# Swapping side chains on a minibinder against an AraC family regulator

A glutamine stood out on one helix of the target, a polar side chain that the starting binder met with a hydrogen bond and two phenylalanine rings. The target was an AraC family transcriptional regulator from Prevotellaceae, and the binder was a 64-residue miniprotein that faced it with two helices.

Target sequence: MTHSTEKGIKKSSGIQISPKQVEILGQKILQQISVNRKFKDRNYSAKQLAQDLGTNTRYISLVIRRKFESNYTSFINKHRIQEALALLSDKNLDNLTVADIAEAVGFSTRQAFYVSFNKITGMSPKEYRESLVVKNH

Starting binder: MTLIEYYLKLQFSFFLKLEAHERARRAAGSSRKARERSRATLRFIARRFRRELRRFRAAARAAQ

Backbone model:
Amino acid sequence: MTHSTEKGIKKSSGIQISPKQVEILGQKILQQISVNRKFKDRNYSAKQLAQDLGTNTRYISLVIRRKFESNYTSFINKHRIQEALALLSDKNLDNLTVADIAEAVGFSTRQAFYVSFNKITGMSPKEYRESLVVKNH
Amino acid sequence: MTLIEYYLKLQFSFFLKLEAHERARRAAGSSRKARERSRATLRFIARRFRRELRRFRAAARAAQ
């Protein structure tokens, strides 16, 4: 019995989405993550995003890969780090700890924030903040 | 073009800049000079995005 042939074809070729559908869904994904600021919600999952957009997680994953060349976790974390860079740069927020910023941008733990921040920027949040102080002179 | 469409284009542009920065950093060596250039590039990207975001927020408030 060749279950693998039908399962393989159904798994791989069963998802069909046009370039226009990729563009439309990609814009809706960005609207939810960026405009509606869902990146700040530590519990905002690909399943919740799919539910909010009236689709499924397979289509979400496909669109994120094709349009943004990414995956859900990397995609949402880049938006969180983008906000964190802004918060770390704000002198009016010098009283916020790195842990405060991690929570504010939607990370569940400081460790997840440090790992993601280093992966994306190549430095720690502390190093980044310190580099701004020296650079102002 | 609506304010929302403009904001989405701004966000996508910044996302692409962060992706390009990450790739360039990984391709560069770990020398002191390479790290210093990478950090300067990141600061430039972040500062420009913060400025554009401030402009967008000001425009959005004025439209109310």

All structures and effects on binding described here came from computation, not experiment. Each variant was made from, and compared with, the best design up to that point, called the reference. Swapped residues always belonged to the binder.

## Threonine in place of Gln11, tyrosine in place of Arg26

On the first helix, Gln11 hydrogen-bonded to that glutamine, the target's Gln82, while Arg26 had no lasting partner. The variant ranked far lower and could not be placed reliably on the target. Threonine may have been too short to keep the bond, though the tyrosine could also have been responsible.

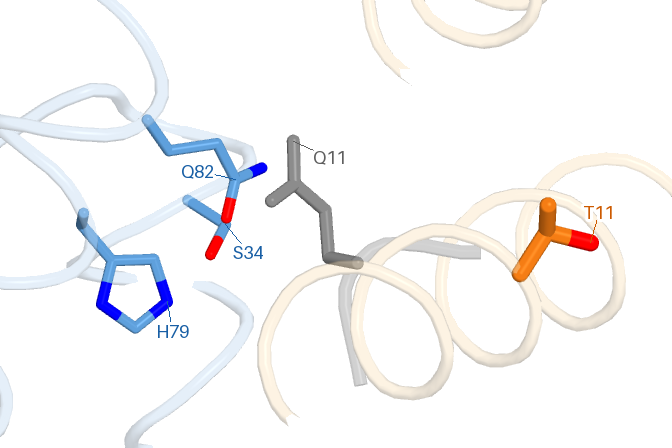
Threonine (orange) in place of Gln11 (gray), overlaid on the earlier pose, with target Ser34, His79 and Gln82 (blue). Only one of the repeated predictions is pictured each time, with dashes for its possible hydrogen bonds; a bond that most other predictions lack is treated as absent in the text.

## Phenylalanine in place of His21

His21, farther along the first helix, only grazed the target's Thr121. The swap was predicted to boost binding and was kept. Phenylalanine settled against Thr121, while the binder's Glu22 and Arg50 gained contacts with target Ile120 and Ser89, respectively. A larger, nonpolar ring probably covered the threonine's methyl group better.

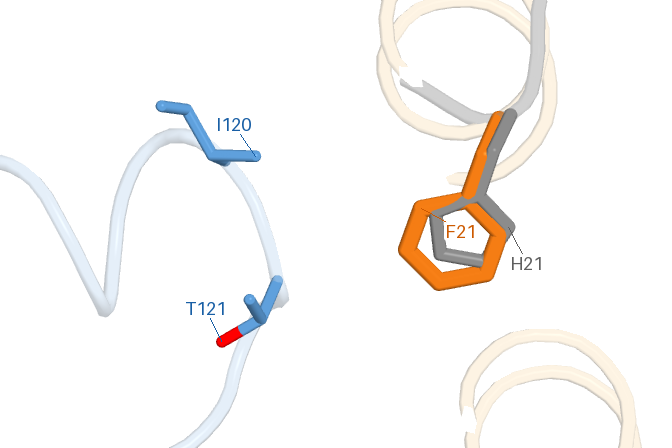
Phenylalanine in place of His21, beside target Ile120 and Thr121.

## Aspartate in place of Glu19, isoleucine in place of Ala46

Glu19 formed a salt bridge with target Lys78, and Ala46, on the second helix, brushed target Leu85 and Tyr128. The ranking hardly moved, so the reference stood. Isoleucine packed against Leu85, and aspartate kept the bridge but sat near the target's negative Glu69. Better packing and charge repulsion may have cancelled out.

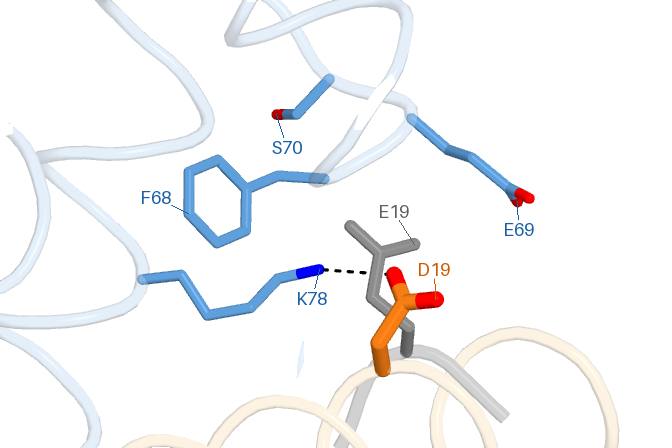
Aspartate in place of Glu19, with target Phe68, Glu69 and Lys78.

## Aspartate in place of Ile4, tyrosine in place of Phe12

Near the binder's N-terminus, Ile4 skimmed target Gln31, while Phe12 lay against target Leu30 and Phe68. This variant ranked higher and became the reference. Tyrosine preserved the ring's contacts, aspartate met target Val35, and the binder's Tyr7 gained a hydrogen bond to target Arg37. Aspartate often suits the beginning of a helix, but neither swap was tested alone.

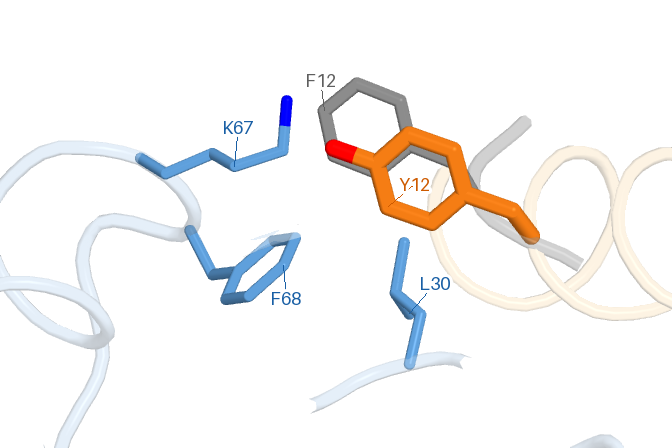
Tyrosine in place of Phe12, with target Leu30, Lys67 and Phe68.

## Valine in place of Phe21

Phe21 rested on the target's Thr121. Putting valine there brought a large predicted loss, and no dependable binding pose emerged. Being nonpolar was evidently not enough: the short, branched side chain probably lacked the ring's reach.

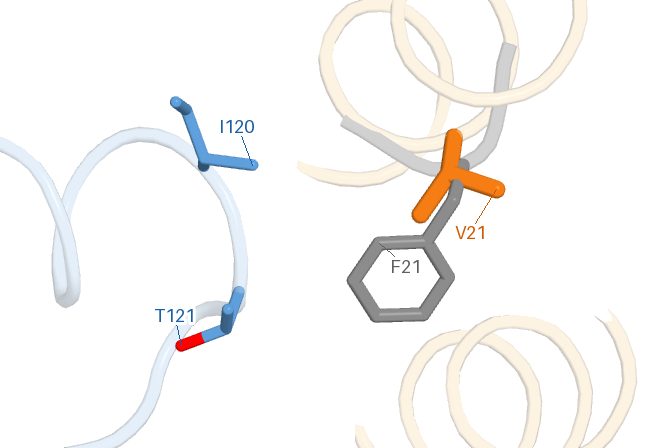
Valine in place of Phe21, with target Ile120 and Thr121.

## Glutamate in place of Arg26

Arg26 made only glancing contact with target Lys119. Reversing its charge left the ranking essentially unchanged, and arginine stayed. The glutamate found no steady partner, although the binder's Glu22 gained a salt bridge to Lys119. Position 26 seemed too peripheral for its charge to matter much.

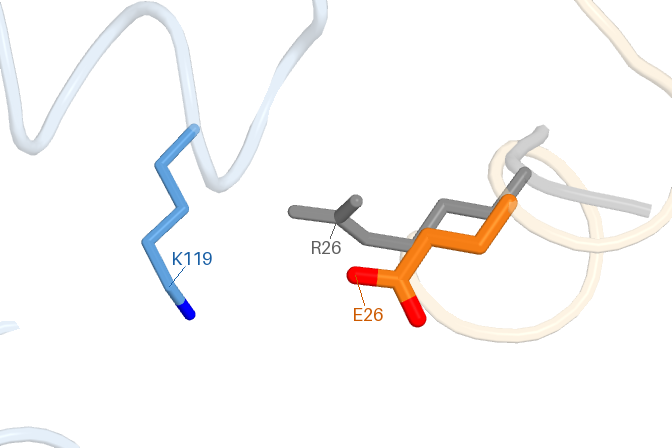
Glutamate in place of Arg26, with target Lys119.

## Tyrosine in place of both Phe14 and Leu42

Phe14 leaned on target Gln82, and Leu42, on the second helix, nestled among target Leu85, Thr121, Met123 and Tyr128. The variant ranked far worse, with no trustworthy pose. A bulky ring with a polar hydroxyl plausibly did not fit the leucine's largely nonpolar pocket, but the swap at position 14 may have contributed.

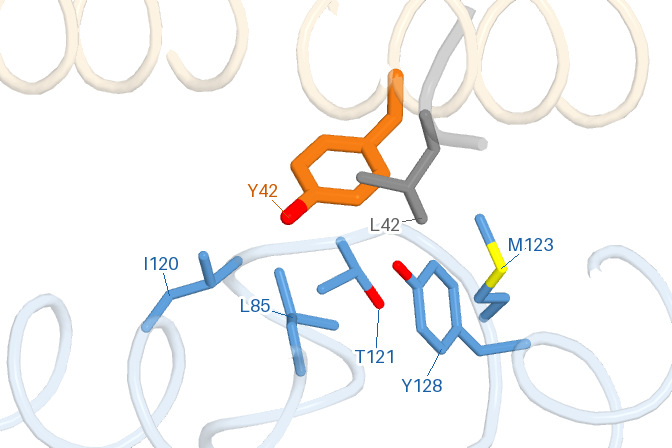
Tyrosine in place of Leu42, with target Leu85, Thr121, Met123 and Tyr128.

## Serine in place of Glu19, leucine in place of Ile45

In this reference, Glu19 only brushed target Phe68, Glu69 and Lys78, and Ile45 had no consistent target contact. The pair yielded a predicted gain and was carried forward. Serine hydrogen-bonded to Lys78, the binder's Phe14 reached target Leu85, and its Glu22 paired with target Lys119. Removing a negative charge near Glu69 may have helped. Leucine stayed off the target, so any benefit from it was presumably indirect.

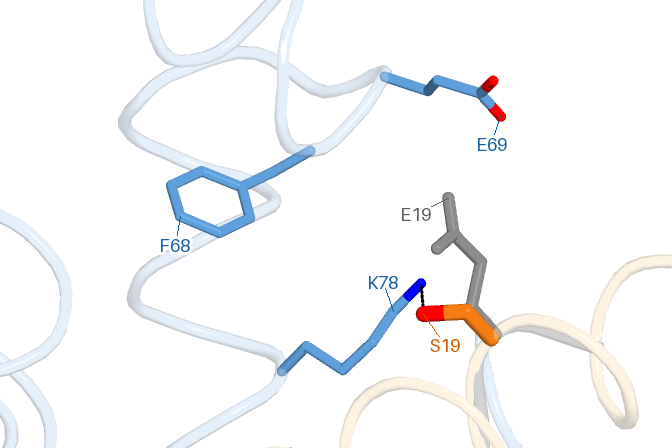
Serine in place of Glu19, with target Phe68, Glu69 and Lys78.

## Proline in place of Phe21

The ring of Phe21 still covered target Thr121. Proline was predicted to diminish binding sharply. The binder adopted a different pose, with the proline against target Met123, Tyr128 and Ser131. Proline lacks the backbone NH that a helix uses for hydrogen bonding, so it may have distorted the helix as well as removing the ring.

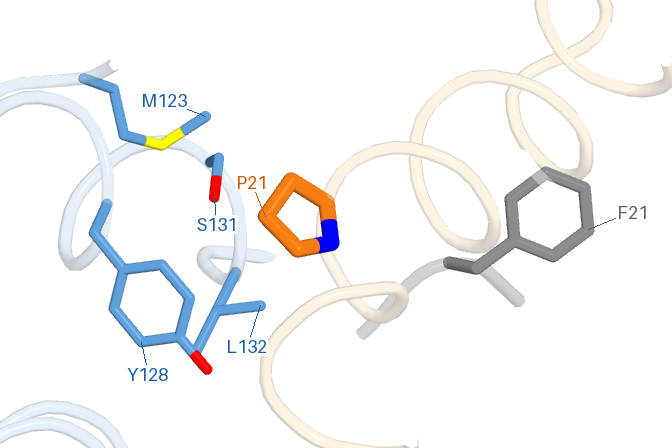
Proline in place of Phe21, with the old binder overlaid on the new pose near target Met123, Tyr128 and Ser131.

## Valine in place of Ala46

Ala46 scarcely reached target Leu85 and Tyr128. With valine the design ranked better, making it the new reference. Valine packed against Leu85, probably filling spare room. Elsewhere, the binder's Arg25 bonded to the backbone of target Ile120, its Arg39 met target Ser131, and its Arg50 formed a salt bridge with target Asp90. The binder's Phe14 and Phe15 lost contact with target Leu85 and Phe68, respectively. Isoleucine had also reached Leu85, without a gain, but its extra bulk or the accompanying aspartate may have offset the benefit.

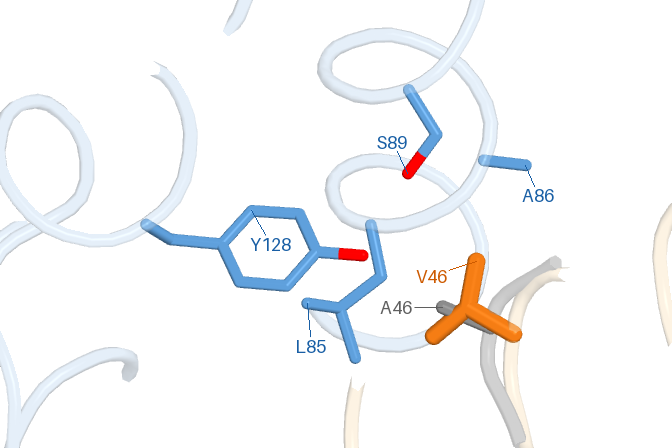
Valine in place of Ala46, with target Leu85, Ala86, Ser89 and Tyr128.

## Valine in place of Leu42

Leu42 was seated against target Leu85, Thr121 and Tyr128. The shorter side chain ranked lower. Valine traded Thr121 for target Met123, and contacts lapsed elsewhere, including that of the binder's Phe49 with target Gln82. Leucine's length probably helped seat the whole binder.

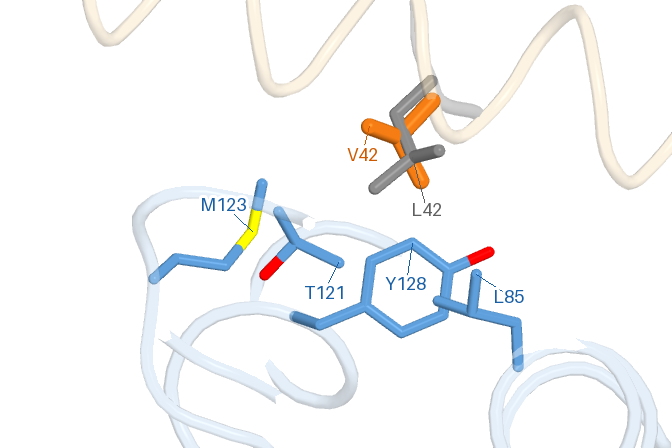
Valine in place of Leu42, among target Leu85, Thr121, Met123 and Tyr128.

## Tryptophan in place of Arg43

Arg43 lay against target Leu132, close to the like charge of target Lys135. The variant ranked about level with the reference and was not kept. Tryptophan packed against target Tyr128 and Ser131 and hydrogen-bonded to the serine. These attractive-looking contacts did not explain the flat result.

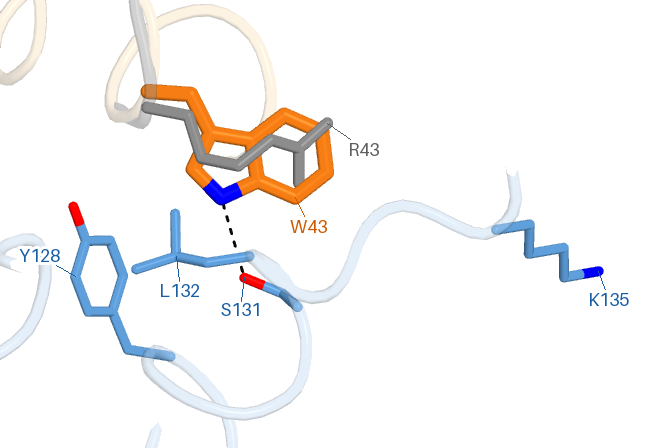
Tryptophan in place of Arg43, with target Tyr128, Ser131, Leu132 and Lys135.

## Threonine in place of Ser19, lysine in place of Arg39

Ser19 hydrogen-bonded to target Lys78, and Arg39 lay along target Met123 and Ser131. Predicted binding held steady, and the reference was retained. Both new residues repeated the old contacts, suggesting that one small hydroxyl side chain, or one long positive one, could stand in for another.

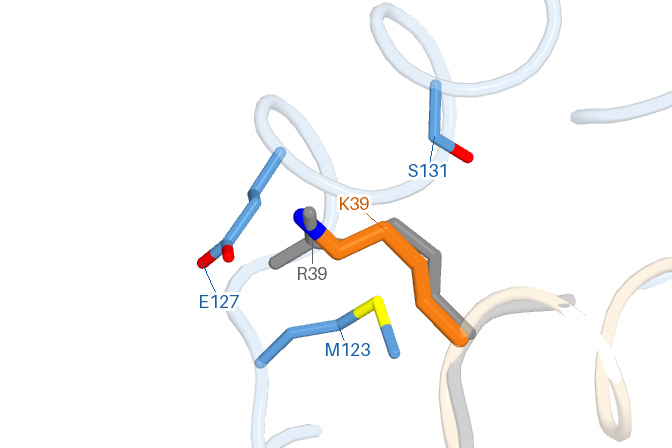
Lysine in place of Arg39, with target Met123, Glu127 and Ser131.

## Serine in place of Phe14, phenylalanine in place of Leu18

Both old residues pressed on target Gln82, and Leu18 also touched target Leu85 and Ile120. The result was a predicted loss. Serine hydrogen-bonded to Gln82, but a backbone hydrogen bond between Gln82 and the binder's Gln11 disappeared. Phenylalanine kept Gln82 and Leu85 but missed Ile120. The new polar bond apparently did not repay the lost packing, though the swaps could not be judged separately.

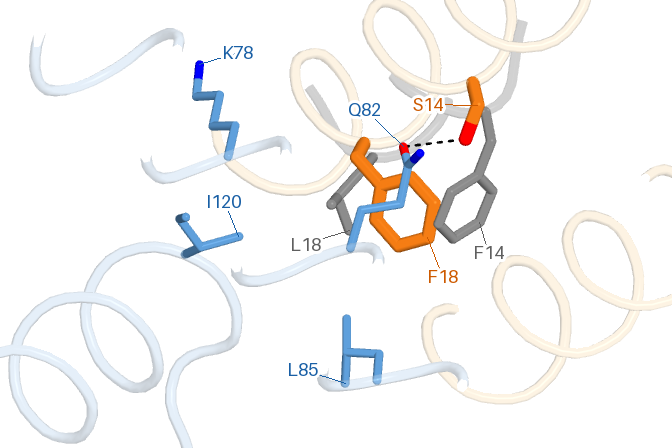
Phenylalanine in place of Leu18 and serine in place of Phe14, with target Gln82, Leu85 and Ile120.

## Arginine in place of Glu22, lysine in place of Arg32

Glu22 formed salt bridges with target Lys78 and Lys119 and touched target Ile120, whereas Arg32 had no regular partner. Together the swaps were predicted to diminish binding. Arginine lay against Lys119 and bonded to its backbone, but the bridges were gone. Since the new lysine stayed off the target, a positive charge between two target lysines was the likelier cause.

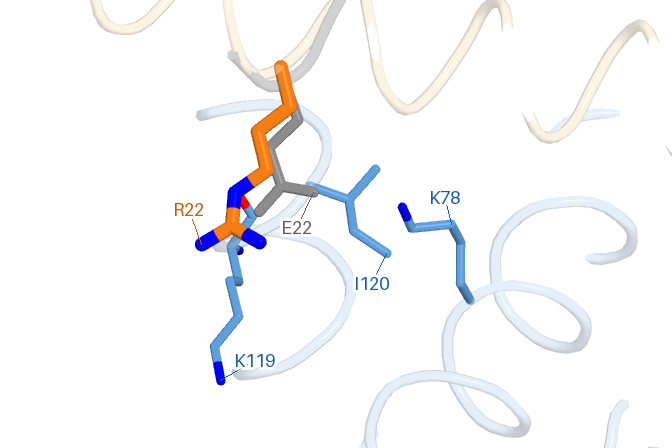
Arginine in place of Glu22, with target Lys78, Lys119 and Ile120.

## Arginine in place of Ser19

Ser19 held its hydrogen bond to target Lys78. Arginine made no appreciable difference to the ranking, so serine remained. The long side chain instead reached the backbone of target Phe68 and formed a salt bridge with target Glu69, while the binder's Arg25 lost its bond to target Ile120. One set of polar contacts seemed to replace another of similar worth.

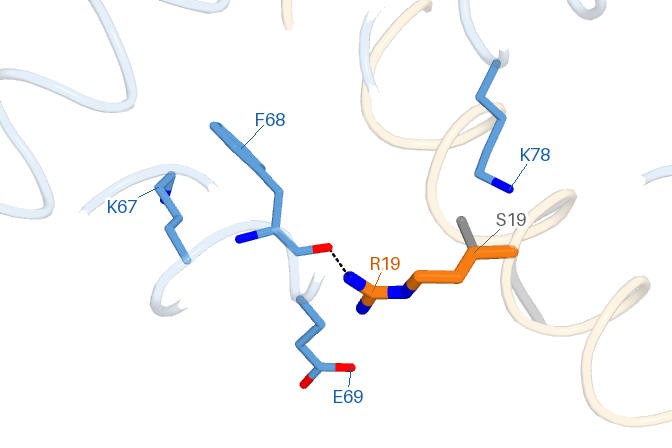
Arginine in place of Ser19, with target Phe68, Glu69 and Lys78.

## Valine in place of Leu42, leucine in place of Arg43

Leu42 occupied the pocket of target Leu85, Thr121 and Tyr128, and Arg43 touched target Leu132. This combination ranked far lower. Valine only grazed target Thr121 and Met123, the new leucine met target Tyr128 and Ser131, and the first helix lost some contacts with target Gln82. Valine alone had cost less, so the second swap probably compounded a poor fit.

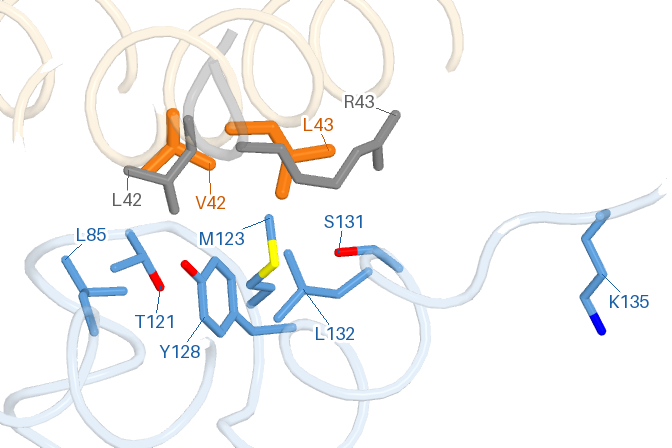
Leucine in place of Arg43 and valine in place of Leu42, with target Thr121, Met123, Tyr128 and Ser131.

## Histidine in place of Phe15, aspartate in place of Glu22

Phe15 packed against target Phe75, Lys78 and His79 and shared a backbone hydrogen bond with target Gln82, while Glu22 bridged target Lys78 and Lys119. A large predicted loss followed. Histidine kept only Phe75 and Lys78, and aspartate touched target Ile120 but made neither salt bridge. Both swaps looked conservative, yet the smaller ring and the shorter acid may each have lacked the necessary reach.

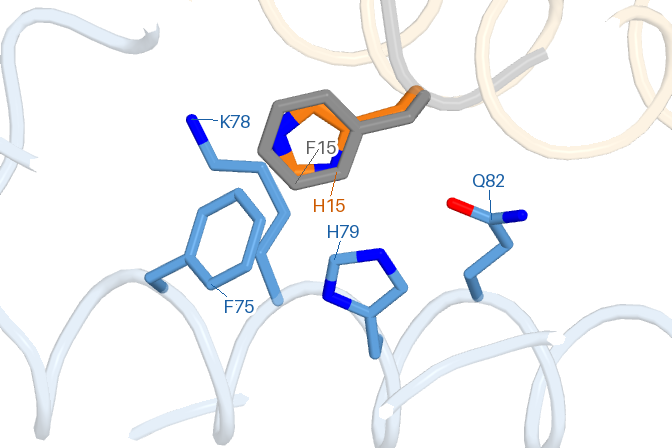
Histidine in place of Phe15, with target Phe75, Lys78, His79 and Gln82.

## The final design

The best design was the reference established by valine in place of Ala46, which also carried Asp4, Tyr12, Ser19, Phe21 and Leu45. It ranked far higher than the starting binder, and its interface was predicted with confidence.

Final binder: MTLDEYYLKLQYSFFLKLSAFERARRAAGSSRKARERSRATLRFLVRRFRRELRRFRAAARAAQ

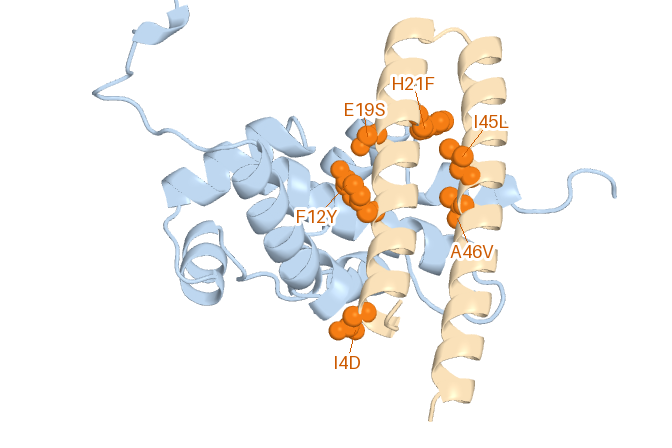
The final complex, with the target pale blue, the binder pale orange and the side chains changed from the start as orange spheres.

## What this target wanted from a binder

The predictions favored well-sized nonpolar side chains over the target's Leu85, Thr121 and Tyr128. Single swaps supported phenylalanine at binder position 21, leucine at 42 and valine at 46. Around target Gln82, they favored keeping the binder's Gln11, Phe14, Phe15 and Leu18, along with a glutamate at 22 long enough to reach target Lys78 and Lys119, although that evidence came from paired swaps.

Other binder positions were more permissive. Serine, threonine and arginine fared similarly at 19, as did either charge at 26, arginine or lysine at 39, and arginine or tryptophan at 43. The predictions argued against valine or proline at 21 and a shorter side chain at 42. Less directly, they also disfavored tyrosine at 42, smaller polar replacements for the rings at 14 and 15, and shortening the acid at 22 or reversing its charge.